The surface covered by the binder was a largely hydrophobic stretch of helices, bordered by short strands and a few acidic side chains. It belonged to a cyclic nucleotide-binding domain-containing protein from Alphaproteobacteria.

Target sequence: MGESMFVDDLFKTSRIHVKKGSLIEPVDQCYFVISGKVKGKYGTKRVSNFTASGGEFFGICGVLIPDQQLTSAIAVDDCELTAFSYEDISGLLNGVDKNMSALLRSIILQGIP

Starting minibinder, 74 residues: SKEEREYIERVEEVLKTMMEKVEEREEKEKDGNLSEEEKEEIKNKKFNIRFKKSLQVIHAYKQYKRALAEAARN

This is the structural model for those sequences.
Amino acid sequence: MGESMFVDDLFKTSRIHVKKGSLIEPVDQCYFVISGKVKGKYGTKRVSNFTASGGEFFGICGVLIPDQQLTSAIAVDDCELTAFSYEDISGLLNGVDKNMSALLRSIILQGIP
Amino acid sequence: SKEEREYIERVEEVLKTMMEKVEEREEKEKDGNLSEEEKEEIKNKKFNIRFKKSLQVIHAYKQYKRALAEAARN
Repeated sequence: MGESMFVDDLFKTSRIHVKKGSLIEPVDQCYFVISGKVKGKYGTKRVSNFTASGGEFFGICGVLIPDQQLTSAIAVDDCELTAFSYEDISGLLNGVDKNMSALLRSIILQGIP
Repeated sequence: SKEEREYIERVEEVLKTMMEKVEEREEKEKDGNLSEEEKEEIKNKKFNIRFKKSLQVIHAYKQYKRALAEAARN
């Protein structure tokens, strides 16, 4: 509950309801799981599987790692999600001072420059 | 200032929690009993933790800017 509040405050996005067994589309976006469970795949050359449950994001790899974009996602049970774009994430990162923005990008990618 | 101190404390807490949760996953990776699929899932969870905590830092920054604006009006 509280975790979904900070996402709503940051992105001001609408809730999306997805029935069990349904595909989650489009795949050129990022998602936050408010409730339910999602499974899917990242990438095309080296495919990786993922799951995401309440309080977790998916689709974010494609924002920062080009070959790890979301390629499929399916609701494992009834889901409530919120969606946001690559531009939304870039806008948030650019909305803090440049040093903090660079630090956060480094933290997300596991790299220290 | 009071607002700046609160912001710094919030950021430090978020980053500390991030490090603790990532370290927990890293300890699981050292278990040697994990399949390649399980190792990949742990990597995705670590990435998710870093991203989520980074957004929480941005959120703390925005709350700090709001608090400064409110204080300036009073």

The binder laid its second helix across this surface, with Phe47, Phe51, Leu55 and Ile58 facing the target's nonpolar side chains. All structures and effects described here came from computation, not experiment. Each variant was made from the best design so far, the incumbent, and compared with it. Mutated residues always belonged to the binder.

The first variant combined Ser54Ala, Tyr61Asp and Gln63Glu. Ser54 had rested against target Leu104 and Ile108, Tyr61 touched target Val96, and Gln63 grazed target Asp9. Per the model, the combination probably impaired recognition of the target. Ala54 and Asp61 kept the old contacts, while Glu63 brought a negative charge near target Asp9. Repulsion was conceivable, but this variant could not single out a cause.

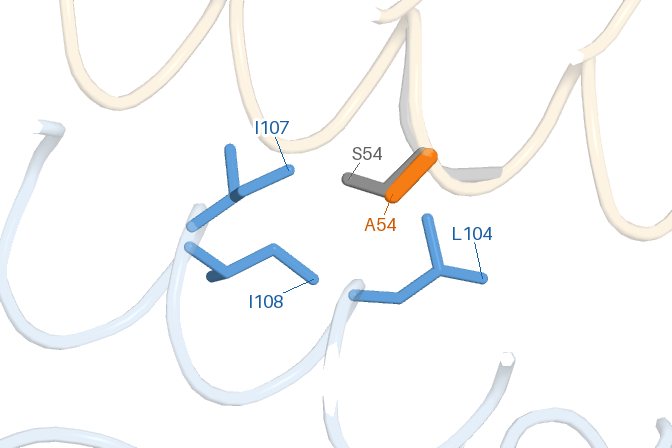
Ser54Ala beside target Leu104, Ile107 and Ile108, with the old side chain gray, the new one orange and target residues blue. The close-ups each come from a single predicted structure, whose polar contacts are dashed; a bond that most other predictions lack is treated as absent in the text.

Next, Tyr61Asp alone replaced the ring lying against target Val96 with a short acid. It probably made no difference to predicted binding. Asp61 found no lasting partner, which suggested that the ring's contact had contributed little.

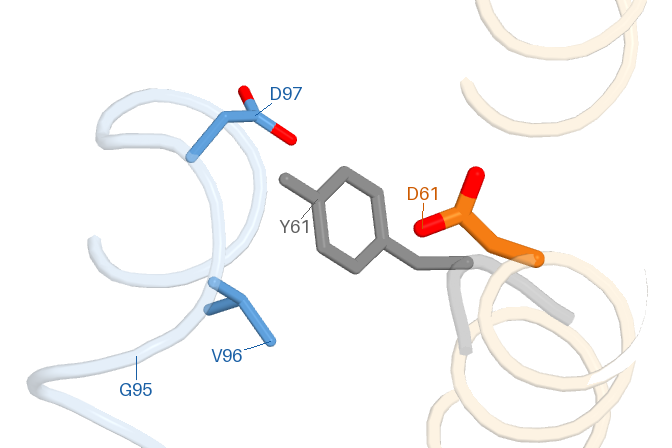
Tyr61Asp with target Gly95, Val96 and Asp97.

Ser54Ala alone removed a hydroxyl beside target Leu104 and Ile108. My guess from the prediction was that it weakened binding. Alanine touched the same residues, so the local contacts did not explain the decline, although binder Glu41 lost its hydrogen bond to target Thr51. This mutation might have been enough to account for the first variant's result.

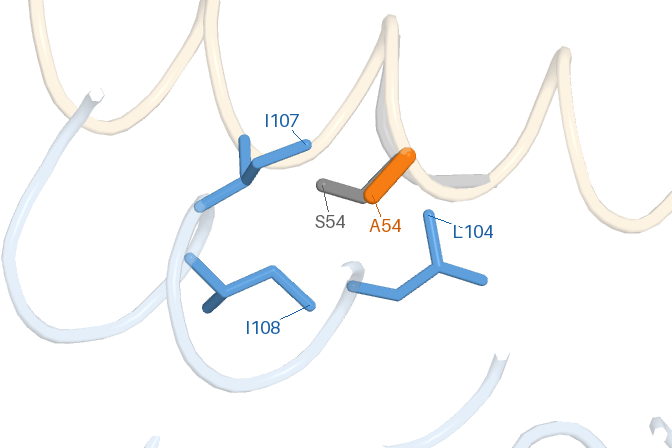
Ser54Ala with target Leu104, Ile107 and Ile108.

Arg66Lys shortened a side chain that had formed a salt bridge with target Asp9. In summary, predicted binding moved neither up nor down. Lys66 kept the charge but lost the bridge, which was perhaps worth little at the rim, where water competes for charged groups.

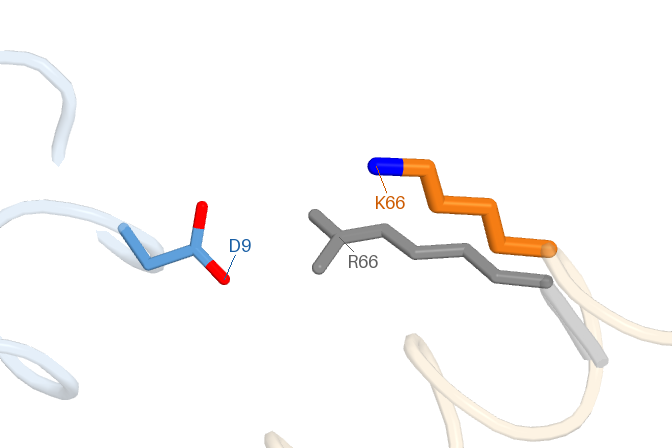
Arg66Lys with target Asp9.

Arg50Lys made the same exchange against target Ile107 and Gln110. In this variant, the modelled association was about as strong as in the incumbent. Lys50 stayed against target Ile107 and hydrogen-bonded to Gln110, so its carbon chain and polar tip apparently did much the same job.

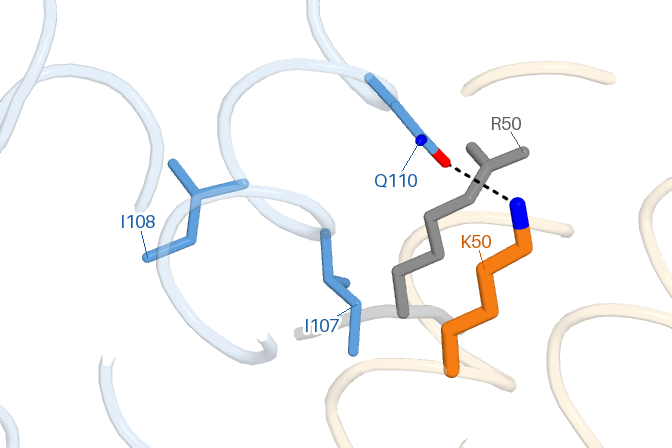
Arg50Lys with target Ile107, Ile108 and Gln110.

Tyr7Phe, Tyr61Asp and Gln63Glu came together. Tyr7, in the first helix, had only brushed target Met100, while Tyr61 met target Val96 and Gln63 skimmed target Asp9. Per the model, recognition probably remained intact. Neither Phe7 nor Asp61 kept a steady target contact. Glu63 again approached target Asp9, so that pairing of like charges seemed tolerable.

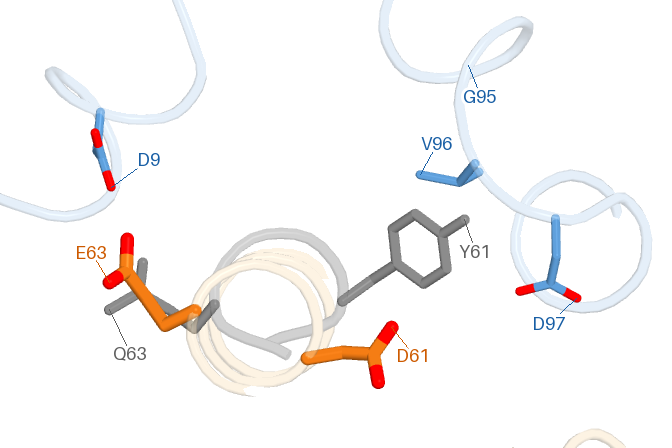
Tyr61Asp and Gln63Glu with target Asp9, Gly95, Val96 and Asp97.

Another variant joined Glu40Met, Glu41Gly and Leu55Ile. Glu40 had touched target Ser48, Glu41 hydrogen-bonded to target Thr51, and Leu55 nestled among target Leu10, Phe11 and Phe57. The set probably impaired binding, according to the prediction. Met40 kept its contact, Gly41 had none, and Ile55 traded leucine's partners for target Phe6. Isoleucine branches nearer the backbone and may have fitted poorly, while glycine may have loosened the helix, but the effects could not be separated.

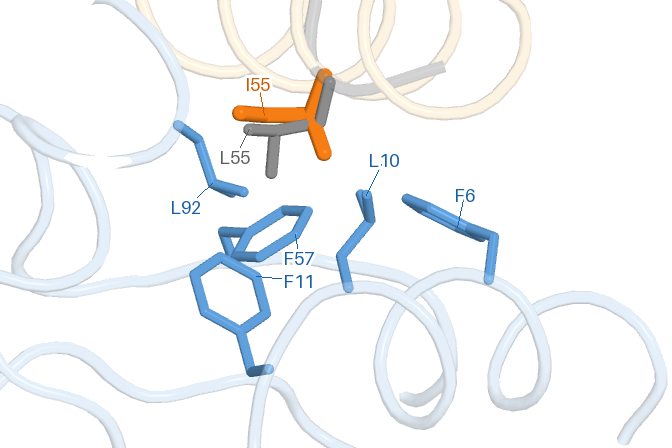
Leu55Ile with target Phe6, Leu10, Phe11, Phe57 and Leu92.

Tyr61Val put a small hydrophobic residue where the ring had met target Val96. My reading of the model was that binding went essentially unchanged. Val61, like aspartate in the single mutant, made no persistent contact, again suggesting an undemanding position.

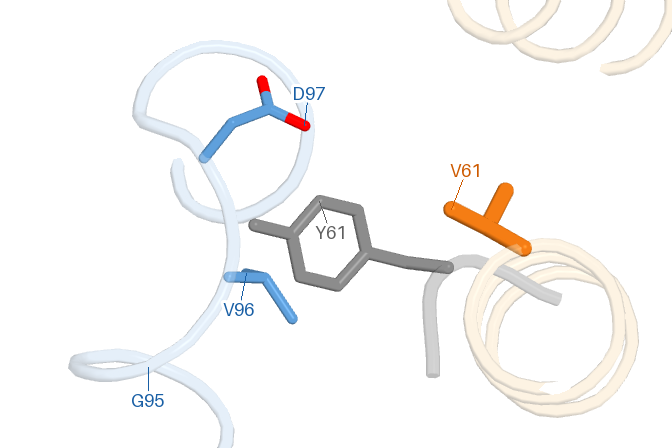
Tyr61Val with target Gly95, Val96 and Asp97.

Glu40Asp, Glu41Leu and Arg50Glu altered residues that had contacted target Ser48, Thr51, and the Ile107 and Gln110 pair, respectively. The predicted direction for binding was level. The binder shifted, with Asp40 still on target Ser48, Leu41 against target Phe50 and Glu50 on target Ile107. In this company, neither the hydrogen bond from position 41 nor a positive charge at 50 appeared essential.

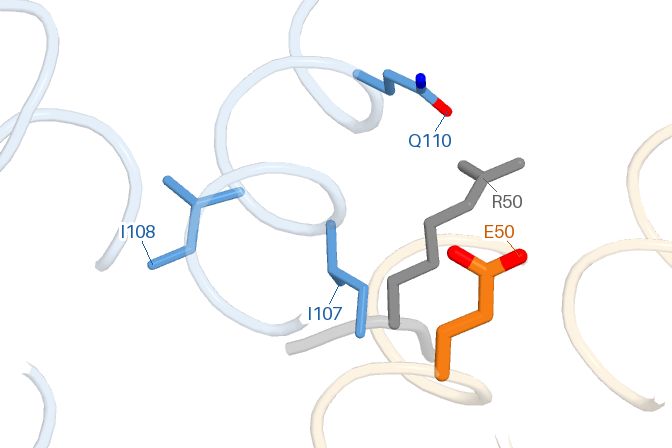
Arg50Glu with target Ile107, Ile108 and Gln110.

Asn48Met replaced an amide that had lain against target Glu56 and Phe57 and hydrogen-bonded to the backbone of Phe57. The computed association was far weaker than in the incumbent, and the binder could no longer be placed reliably. Backbone groups covered by an interface need polar partners, and the longer, nonpolar methionine probably could not supply one.

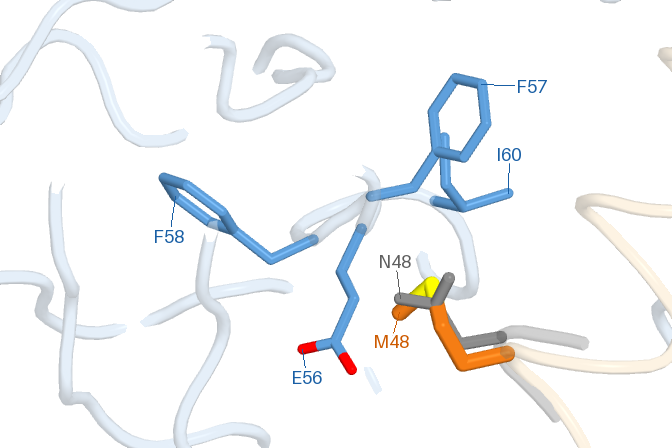
Asn48Met with target Glu56, Phe57, Phe58 and Ile60.

Tyr7Asn exchanged the ring that brushed target Met100 for a small amide. Per the model, it probably impaired recognition severely, and no trustworthy binding arrangement emerged. So faint a contact could hardly explain this. Since phenylalanine had been tolerated, the ring may have supported the binder's own fold.

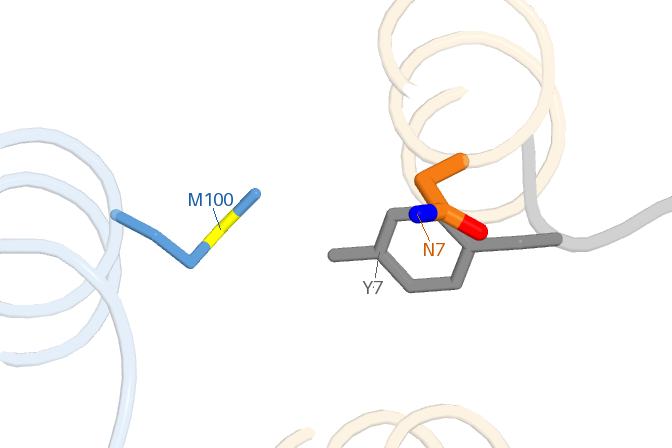
Tyr7Asn, laid onto the earlier design's pose, with target Met100.

Ile58Leu, His59Phe and Tyr61Arg were tested together. Ile58 had sat among target Leu92, Leu93, Val96 and Leu104. His59 lay against target Phe6, Asp9 and Leu10, hydrogen-bonding to Asp9, and Tyr61 touched target Val96. The trio probably made no difference to modelled binding. In a shifted pose, Leu58 met target Leu92, Val96 and Met100, Phe59 met target Met5, Phe6 and Asp9, and Arg61 formed a salt bridge with target Asp97. The new contacts may have offset those lost.

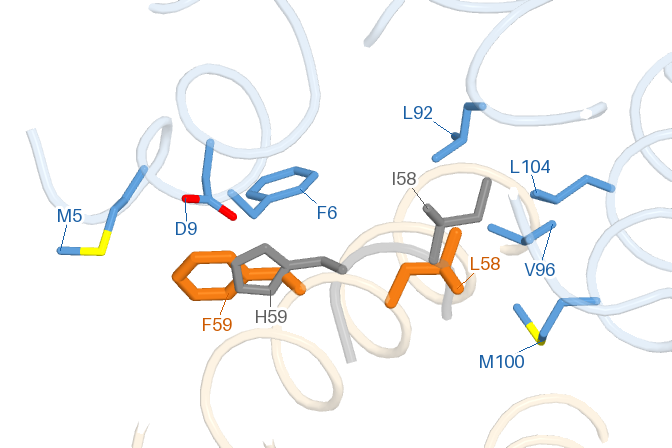
Ile58Leu and His59Phe with target Met5, Phe6, Asp9, Leu92, Val96, Met100 and Leu104.

Met18Ile, Asn48Tyr and Arg66Ser changed the residues engaging target Ile107, the Phe57 backbone and Asp9, respectively. My guess, following the prediction, was that they greatly weakened binding. The complex could not be modelled with confidence. Given the methionine result, losing Asn48 was the leading suspect, though the other mutations might have contributed.

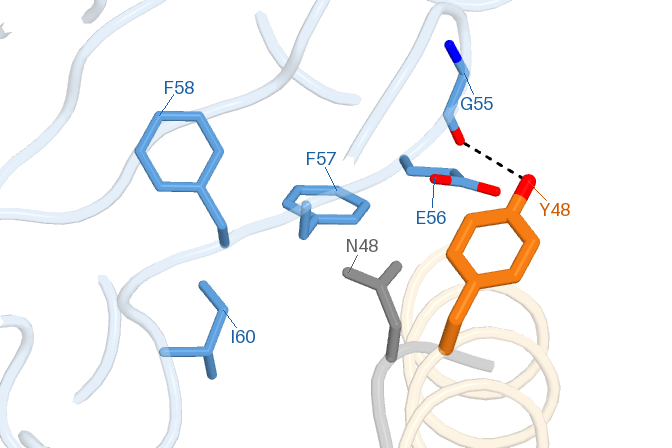
Asn48Tyr with target Gly55, Glu56, Phe57, Phe58 and Ile60.

Arg25Tyr changed a first-helix residue that had no lasting contact with the target. In summary, predicted binding moved sharply upward, and this variant became the incumbent. Tyr25 made no steady contact either. Binder Phe47 gained one with target Gly111, while binder Lys45 lost a hydrogen bond to the target Thr51 backbone and Ser54 lost touch with target Leu104. These changes did not explain so large a gain. The ring may have steadied the binder's helices against each other.

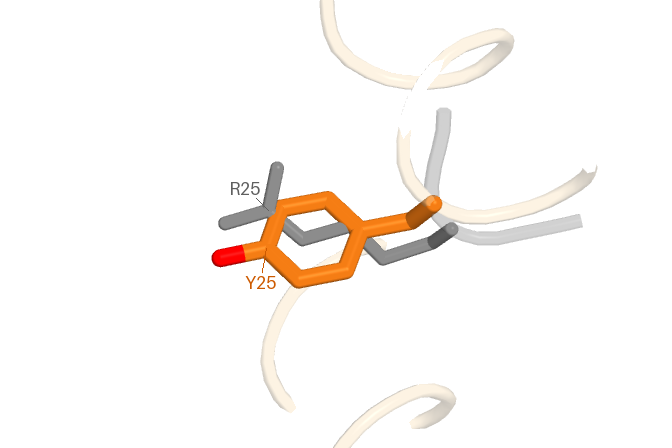
Arg25Tyr, with no target residue close enough to be drawn.

With Tyr25 in place, the following variant added Tyr7Phe, Val14Leu and Tyr61Asp. Tyr7 had grazed target Met100, Val14 had no steady target partner, and Tyr61 touched target Val96. The predicted association was stronger than in the incumbent, and all three mutations were carried forward. Their own contacts hardly changed, but binder Lys62 and Lys65 gained hydrogen bonds to the backbone of target Asp9 and Gly95, respectively. Leu14 might have filled the binder's core better, but it was never tested alone, and the other two might have acted differently alongside Tyr25.

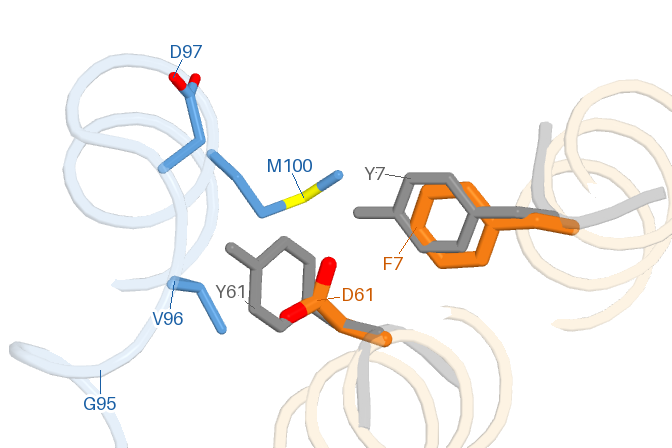
Tyr61Asp and Tyr7Phe with target Gly95, Val96, Asp97 and Met100.

Glu26Lys, Ser54Val and Arg66Lys were then introduced. Glu26 had no regular target contact, Ser54 touched target Ile108, and Arg66 paired with target Asp9. Per the model, recognition probably stayed as it was, and the incumbent was retained. Val54 reached target Leu104, Ile107 and Ile108, while Lys26 and Lys66 found no steady partners. The added packing may have balanced losses elsewhere. Valine also lacks a hydroxyl, so that alone seemed unlikely to explain alanine's earlier cost.

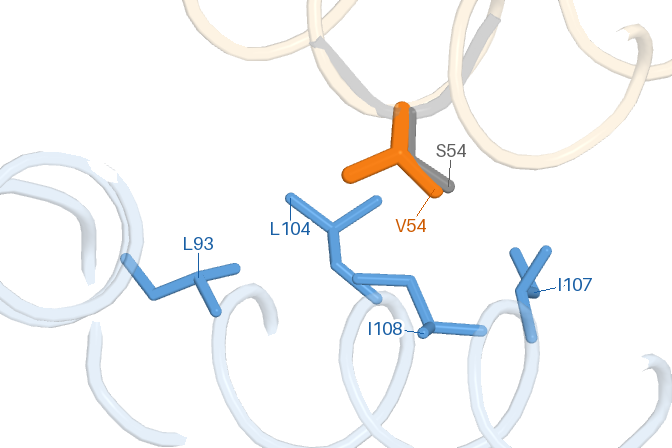
Ser54Val with target Leu93, Leu104, Ile107 and Ile108.

The best design overall carried Tyr7Phe, Val14Leu, Arg25Tyr and Tyr61Asp. It was predicted to bind far better than the starting design, with a confidently modelled interface.

Final sequence: SKEEREFIERVEELLKTMMEKVEEYEEKEKDGNLSEEEKEEIKNKKFNIRFKKSLQVIHADKQYKRALAEAARN

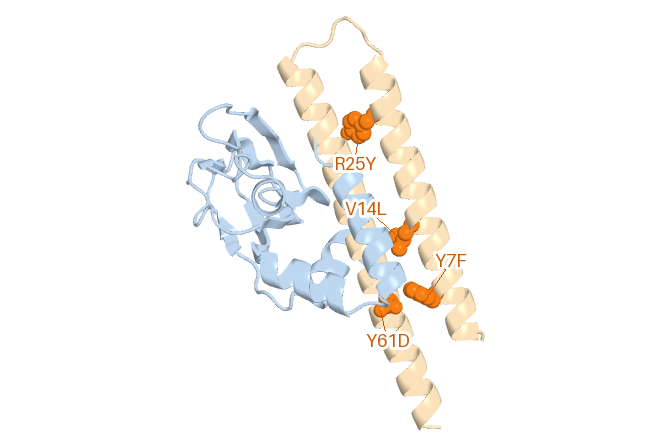
The final complex, with the target pale blue, the binder pale orange and side chains differing from the start as orange spheres.

Taken together, the predictions favored a helix with a hydrophobic face and well-placed polar groups. Binder Phe47 and Phe51, never varied, set large rings against target Ile60 and Ile108. Leucine at 55 covered target Phe11 and Phe57, and a branched hydrophobic residue at 58 met target Leu92 and Val96. Asparagine at 48 appeared to be the key polar residue, satisfying the target Phe57 backbone. Binder Lys45 and Lys52, also unvaried, complemented target Glu56 and Glu3, while binder positions 40, 41, 50, 59, 61, 63 and 66 accepted alternatives, at least in some combinations.

The predictions argued against bulky replacements for Asn48, alanine at 54, asparagine at 7, and the combination that included Gly41 and Ile55. They favored an aromatic ring at 7 and tyrosine at 25, so side chains with little or no target contact deserved as much attention as those in the interface.